Substitutions in a nanobody designed against chemical-damaging agent resistance protein C

The target was chemical-damaging agent resistance protein C, or possibly one domain of it: MSPMAKGANIALQRELPNLTGVVFGVDWETGGERVLDDNLTLLTVLVGANGQALSPQHVVYFNQLVSADLSTAQLEQALGSDDEQVEVELSEVPDEVAKVVFVLYLSEGSGSSRHLGQLKSLVVRLLNLDGGASIISSVDLADDLTSESALKLAELYRHAGQWKLRVLGMGYSSGLAGVAKEYGVPL

The starting nanobody, numbered sequentially like the target, was: QVQLVESGGGSVQAGGSLRLSCVASGDTFSINIYGWFRQAPGKEREGVAALLNSGEVLYYADSVKGRFTVSLDNAKNTVYLQMNSLKPEDTALYYCAARILRFLSPTPPDSSTYWGQGTQVTVSA

The predicted pose of the binder on its target:
Amino acid sequence: MSPMAKGANIALQRELPNLTGVVFGVDWETGGERVLDDNLTLLTVLVGANGQALSPQHVVYFNQLVSADLSTAQLEQALGSDDEQVEVELSEVPDEVAKVVFVLYLSEGSGSSRHLGQLKSLVVRLLNLDGGASIISSVDLADDLTSESALKLAELYRHAGQWKLRVLGMGYSSGLAGVAKEYGVPL
Amino acid sequence: QVQLVESGGGSVQAGGSLRLSCVASGDTFSINIYGWFRQAPGKEREGVAALLNSGEVLYYADSVKGRFTVSLDNAKNTVYLQMNSLKPEDTALYYCAARILRFLSPTPPDSSTYWGQGTQVTVSA
Repeated sequence: MSPMAKGANIALQRELPNLTGVVFGVDWETGGERVLDDNLTLLTVLVGANGQALSPQHVVYFNQLVSADLSTAQLEQALGSDDEQVEVELSEVPDEVAKVVFVLYLSEGSGSSRHLGQLKSLVVRLLNLDGGASIISSVDLADDLTSESALKLAELYRHAGQWKLRVLGMGYSSGLAGVAKEYGVPL
Repeated sequence: QVQLVESGGGSVQAGGSLRLSCVASGDTFSINIYGWFRQAPGKEREGVAALLNSGEVLYYADSVKGRFTVSLDNAKNTVYLQMNSLKPEDTALYYCAARILRFLSPTPPDSSTYWGQGTQVTVSA
């Protein structure tokens, strides 16, 4: 399967009718730059129809490893080539959730000189929660990054009662603050 | 399979305390996360607190921070919710939940999340 380009989408349950859950994985390459390695964060936001996070407890990252509804949980230790992985039980995501949004950002305590443009590569993938088979991989999302410190990687969303994934790769010029403003997240 | 049984609910006046217990049985070594939830009449079910099977607390709902404490006794497979300074707004049916991260399981469970039947907490003014 060819890597998914930015803006591409896939109907997950049309391709896999018995799919109940997925693992979202992100694989970054920093070229050995420890400060980048230590300060990259995967953020997952459960977003309602109004475009806002359902609550502060519907945000998943290193400091809150499970969403309040329990459908979405970040693995403490990713397996394989991914740097971070998030397990999403699609069948258990509440009806109020319109999207599950995946964001990569650099921590604000990392200093102003660091940005995602320093990444050597950045690929996301989706795995079948049952058995771990790869469903999709993205193109390199780092190719056209420059000074951004936050990037919307991809989103899972509902369409006609079915789950779809869209690869995005959309940078935030205002970094994490822009993410927080868009989704109403108190980070 | 995992089974969860809550106890310790009851009626109390505002300002009082209650301690809820949740005993897990079955395949308890597979549980990664324990959670407490509540549902008041006419409201959506909301997460109250969660912790890892290590005992590390993952979150408290903002409405309960400083008043509620979640804890785990792994030897007894029991999760506790100590509820202090109770308010009428805390009146709800309280549920225990167990989440299994099944991606890496060599013996995957038939469900990622197991729920108890709930225990009623009523706080009068």

All structures and binding effects described here were inferred by computation, not observed in experiments.

The first variant changed Arg99 to Asn and Leu104 to Phe in the nanobody's CDR3 loop, and it greatly underperformed the starting design in silico. Arg99 had formed a salt bridge with target Glu87 and hydrogen bonds to the backbone of target Leu70 and Ser71, while Leu104 had rested on target Leu79. Short, neutral asparagine probably could not replace arginine, but the variant could not be placed reliably, and either substitution may have been responsible.

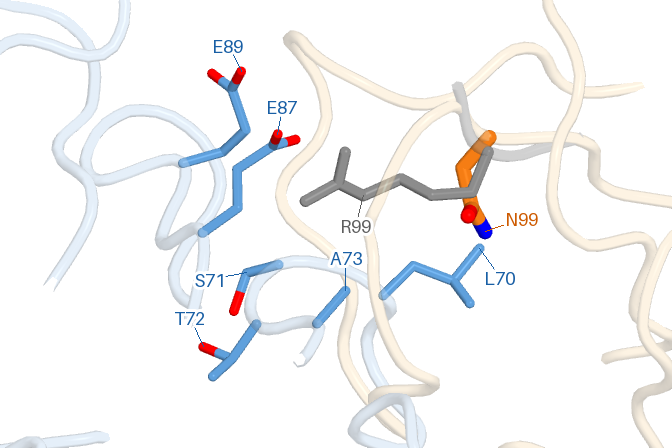
Arg99 to Asn, overlaid on the earlier pose, with the old side chain gray, the new one orange and target residues including Leu70, Ser71 and Glu87 blue. Each close-up shows one of several predicted models, with close polar atoms joined by dashes; the discussion ignores those that don't recur across predictions.

Phe29 to Asp, in CDR1, was predicted to be helpful, and this variant became the working design. Neither side chain touched the target consistently. Binder Leu52 gained packing against target Leu65, but the contacts offered no direct explanation for the benefit.

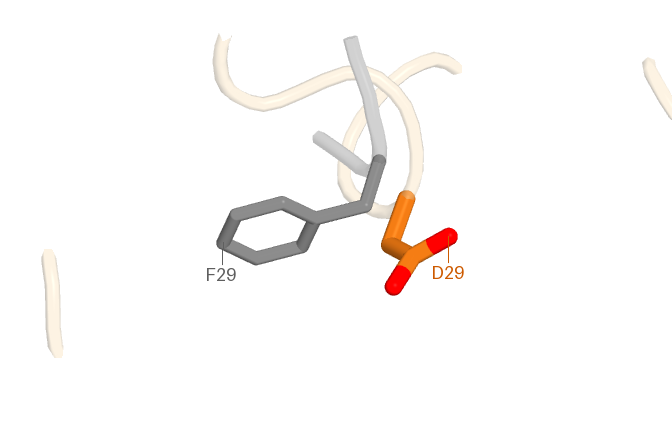
Phe29 to Asp, with no target residue near enough to draw.

With Leu101 to His and Phe103 to Tyr in CDR3, the modelled interface deteriorated sharply. Leu101 had lain against target Ala73, Leu75 and Glu87, and Phe103 against a hydrophobic patch including target Val23, Leu79, Leu127 and Leu129. Added polarity may have been costly on this largely nonpolar surface, though no dependable complex emerged to show how.

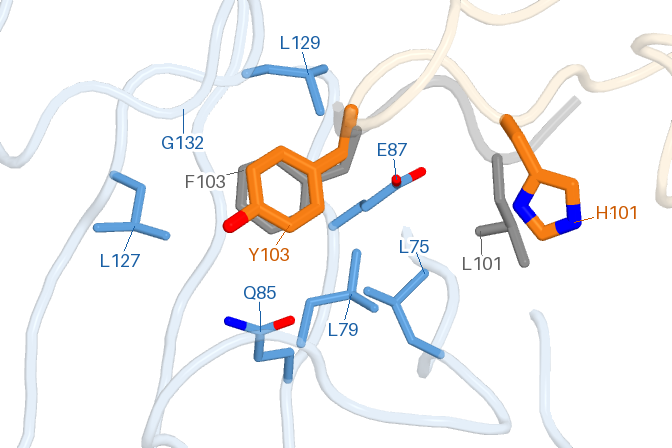
Leu101 to His and Phe103 to Tyr near target Leu75, Leu79, Glu87 and Leu127.

Arg102 to Asn and Thr113 to Gln, both in CDR3, were predicted to be very damaging together, leaving the binding geometry uncertain. Arg102 had made salt bridges with target Glu89 and Asp130, and Thr113 a hydrogen bond with target Glu92. Removing a positive charge from this acidic region was a plausible cause, although the longer glutamine may also have fitted poorly.

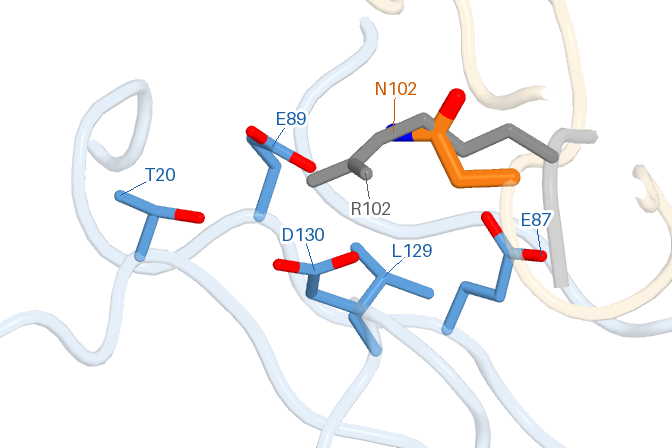
Arg102 to Asn beside target Glu87, Glu89 and Asp130.

The next variant combined Phe103 to Leu with Thr113 to Ser and underperformed by a wide margin in silico. Leu103 kept the backbone hydrogen bond to target Glu87 and still met target Val23 and Leu79, but no longer reached Leu127, Leu129 or Gly132. Ser113 only grazed target Glu92. Both smaller side chains thus gave up interactions, and either loss could have mattered.

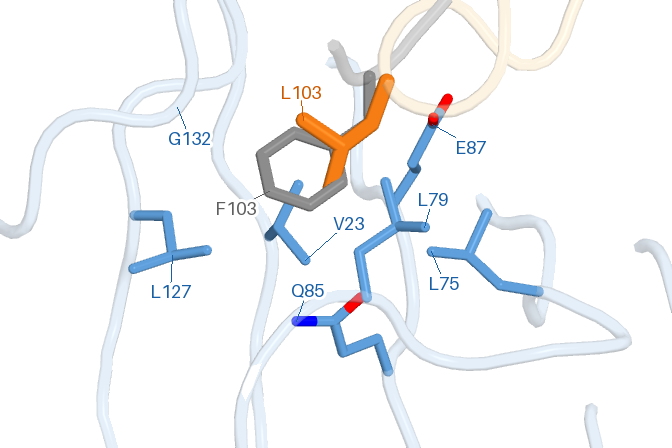
Phe103 to Leu among target Val23, Leu79, Leu127 and Gly132.

Leu104 to Ile and Ser111 to Thr, in CDR3, were predicted to be advantageous, and both joined the working design. Isoleucine, which branches closer to the backbone than leucine, kept the contact with target Leu79 and added Leu75. Ser111 had brushed target Glu92, whereas Thr111 had no lasting partner. Nearby, binder Phe103 shifted its packing from target Glu87 and Gly132 to Leu75, and binder Arg102 gained a hydrogen bond to target Thr20.

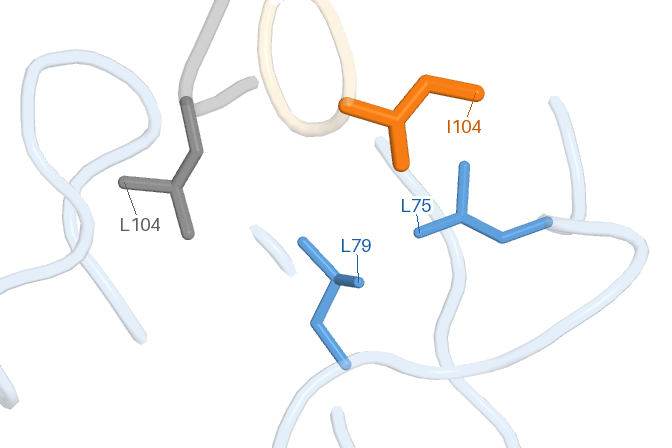
Leu104 to Ile beside target Leu75 and Leu79, with the earlier binder overlaid on the new pose.

Changing Arg102 to Tyr and Phe103 to Leu was predicted to be very harmful, and it yielded no trustworthy pose. Neutral tyrosine could not reproduce the salt bridges to target Glu89 and Asp130, and leucine had already covered less of the hydrophobic patch. The pair probably weakened neighboring anchors at once.

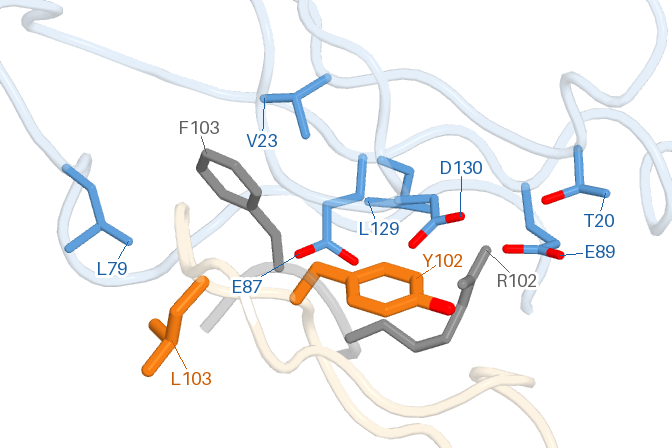
Arg102 to Tyr and Phe103 to Leu near target Val23, Leu79, Glu89 and Asp130.

In CDR2, Ala50 to Arg with Leu58 to Pro made the modelled interface deteriorate severely. Arg50 pressed on target Val66, which alanine had scarcely reached, but Pro58 lost leucine's hold on target Leu65 and Val66. Binder Tyr59 also lost its contact with target Val66 and its hydrogen bond to the backbone of target Ala68. Rigid proline or bulky arginine may have displaced this part of the nanobody.

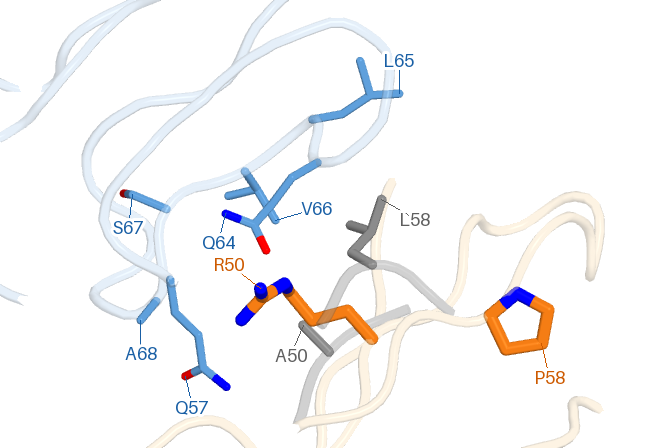
Ala50 to Arg and Leu58 to Pro near target Leu65, Val66 and Ala68.

Ser112 to Arg, alone in CDR3, strongly underperformed the working design in silico. Serine had sat against target Glu89 and hydrogen-bonded to it. Arginine might seem a natural partner for glutamate, yet no convincing arrangement was found, suggesting too little room for so long a side chain.

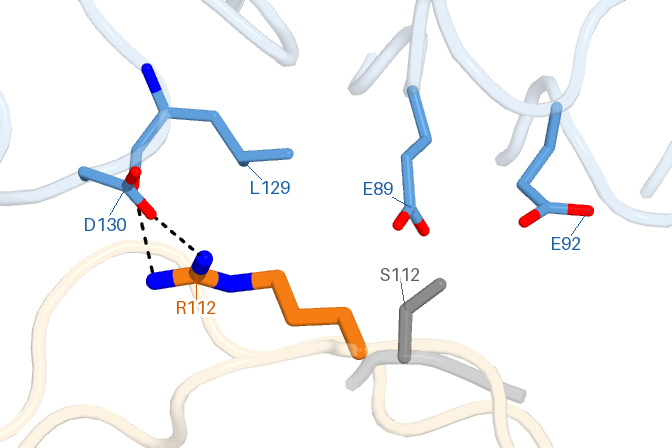
Ser112 to Arg beside target Glu89, Glu92 and Asp130.

Returning Ile104 to Leu was predicted to be highly damaging. Leucine still touched target Leu79 but lost Leu75. Because binder Thr111 stayed in place, this variant isolated position 104 and suggested that side-chain shape mattered there even when size was unchanged.

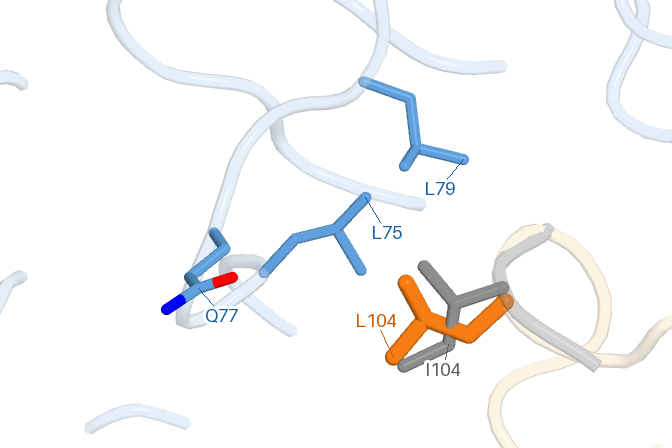
Ile104 to Leu near target Leu75, Gln77 and Leu79.

A variant with Tyr59 to Val in CDR2 and Ser112 to Gly in CDR3 underperformed in silico. Val59 retained packing on target Gln57 and Ala68, but lost Gln64, Val66 and the hydrogen bond to Ala68. Gly112, lacking a hydroxyl, lost the hydrogen bond to target Glu89. A new salt bridge from binder Arg99 to that glutamate apparently did not compensate.

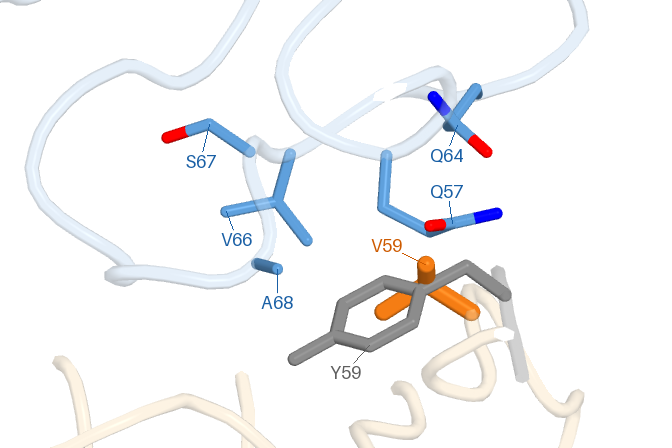
Tyr59 to Val among target Gln57, Gln64, Val66 and Ala68.

After Leu58 to Phe in CDR2, the modelled interface deteriorated markedly. The ring met target Val66 but not Leu65. As in the proline variant, binder Tyr59 lost interactions with target Val66 and Ala68, and binder Phe37 lost contact with target Asp69. Leucine's shape therefore seemed to help seat the surrounding residues as well.

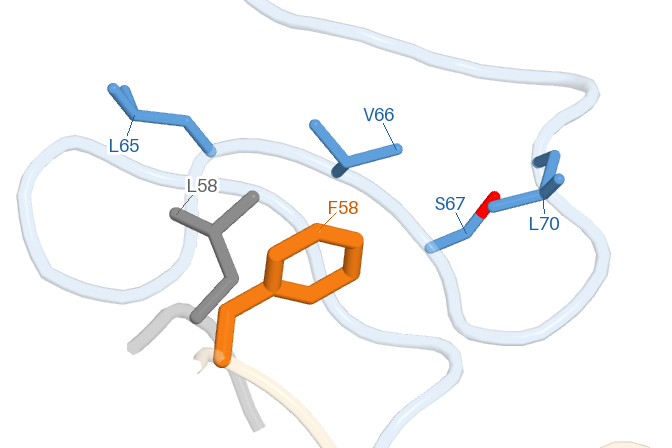
Leu58 to Phe beside target Leu65, Val66 and Leu70.

Ile33 to Arg in CDR1, paired with Tyr59 to Ser, was predicted to be severely harmful. Both original residues had leaned on target Val66, and neither charged arginine nor small, polar serine seemed suited to covering it. Without a reliable pose, their effects could not be separated.

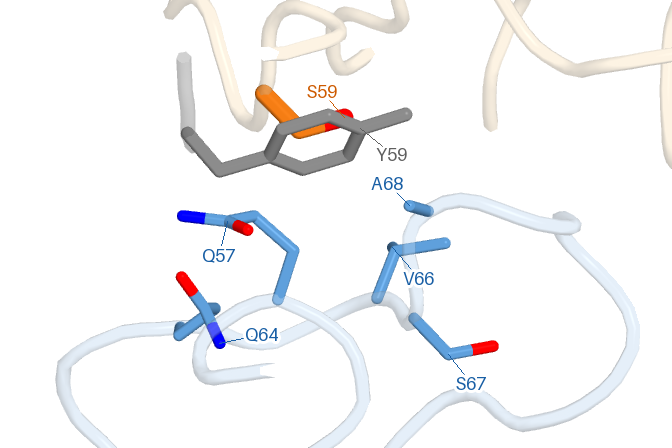
Tyr59 to Ser near target Gln57, Val66 and Ala68.

Arg99 to Met with Phe103 to Tyr underperformed heavily in silico. Met99 still touched target Leu70 but lost the salt bridge to target Glu87 and the hydrogen bonds to the target backbone. Tyr103 preserved most of the aromatic packing, exchanging target Leu129 for Gly132. The lost arginine was therefore the likelier cause.

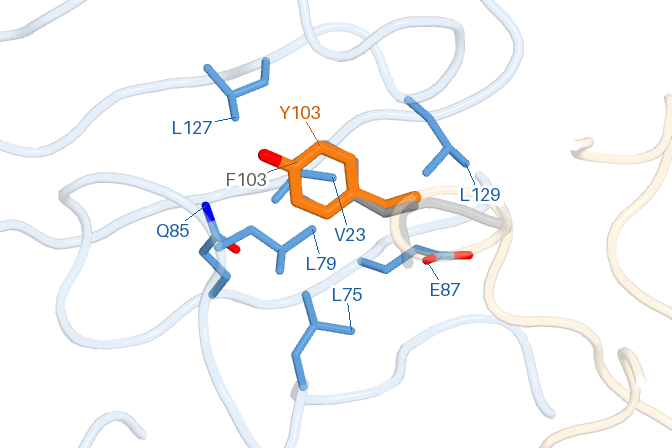
Phe103 to Tyr among target Val23, Leu75, Leu79 and Leu127.

Leu52 to Ser and Glu56 to Asp, in CDR2, were predicted to be tolerated, with essentially no change, and were not carried forward. Leu52 had only skimmed target Leu65 and Glu76, while Glu56 and both replacements made no persistent contact. These positions appeared peripheral.

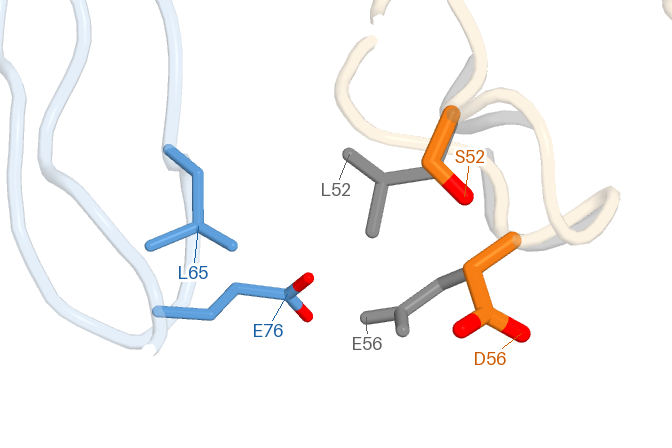
Leu52 to Ser and Glu56 to Asp near target Leu65 and Glu76.

Tyr59 to Leu with Phe103 to Tyr outperformed the working design in silico, and both substitutions were kept. Leu59 gave up the hydrogen bond to target Ala68 but, unlike valine, maintained packing on target Gln57, Gln64, Val66 and Ala68. Tyr103 lost target Leu129 and added Gln85 and Gly132, perhaps because its hydroxyl suited the patch's polar rim. Neither substitution was tested alone, so the gain belonged to the pair.

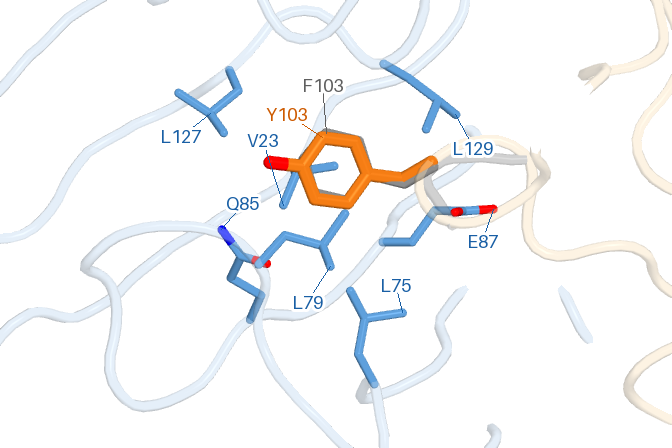
Phe103 to Tyr among target Val23, Leu79, Gln85 and Leu127.

This last variant was the best overall and far outperformed the starting design in silico. It carried Phe29 to Asp, Tyr59 to Leu, Phe103 to Tyr, Leu104 to Ile and Ser111 to Thr.

Its sequence was: QVQLVESGGGSVQAGGSLRLSCVASGDTDSINIYGWFRQAPGKEREGVAALLNSGEVLLYADSVKGRFTVSLDNAKNTVYLQMNSLKPEDTALYYCAARILRYISPTPPDTSTYWGQGTQVTVSA

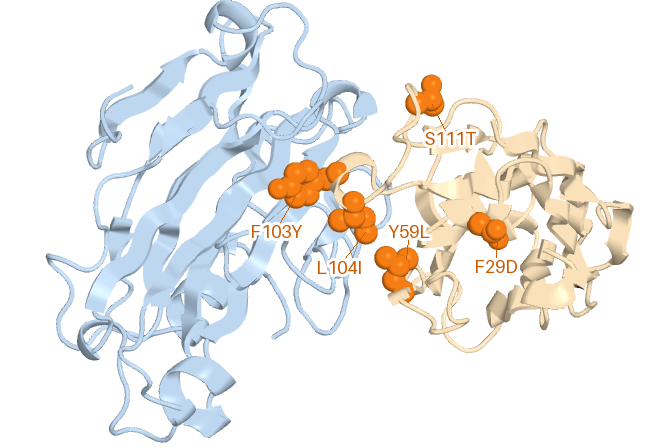
The final complex, with the target pale blue, the binder pale orange and side chains that differ from the start as orange spheres.

Against this target, the predictions favored a CDR3 combining charge with closely fitted hydrophobic packing. Binder Arg99 and Arg102 paired with target Glu87, Glu89 and Asp130, while the small hydroxyl side chains of binder Ser112 and Thr113 hydrogen-bonded to target Glu89 and Glu92. An aromatic ring at binder position 103 and isoleucine at 104 covered the patch around target Val23, Leu75, Leu79 and Leu127. Around target Val66, the predictions favored nonpolar binder residues: Ile33, Leu58 and a side chain at 59 with at least leucine's reach. They argued against replacing either arginine, shrinking residue 103, putting leucine at 104, or introducing bulk at 58 or 112.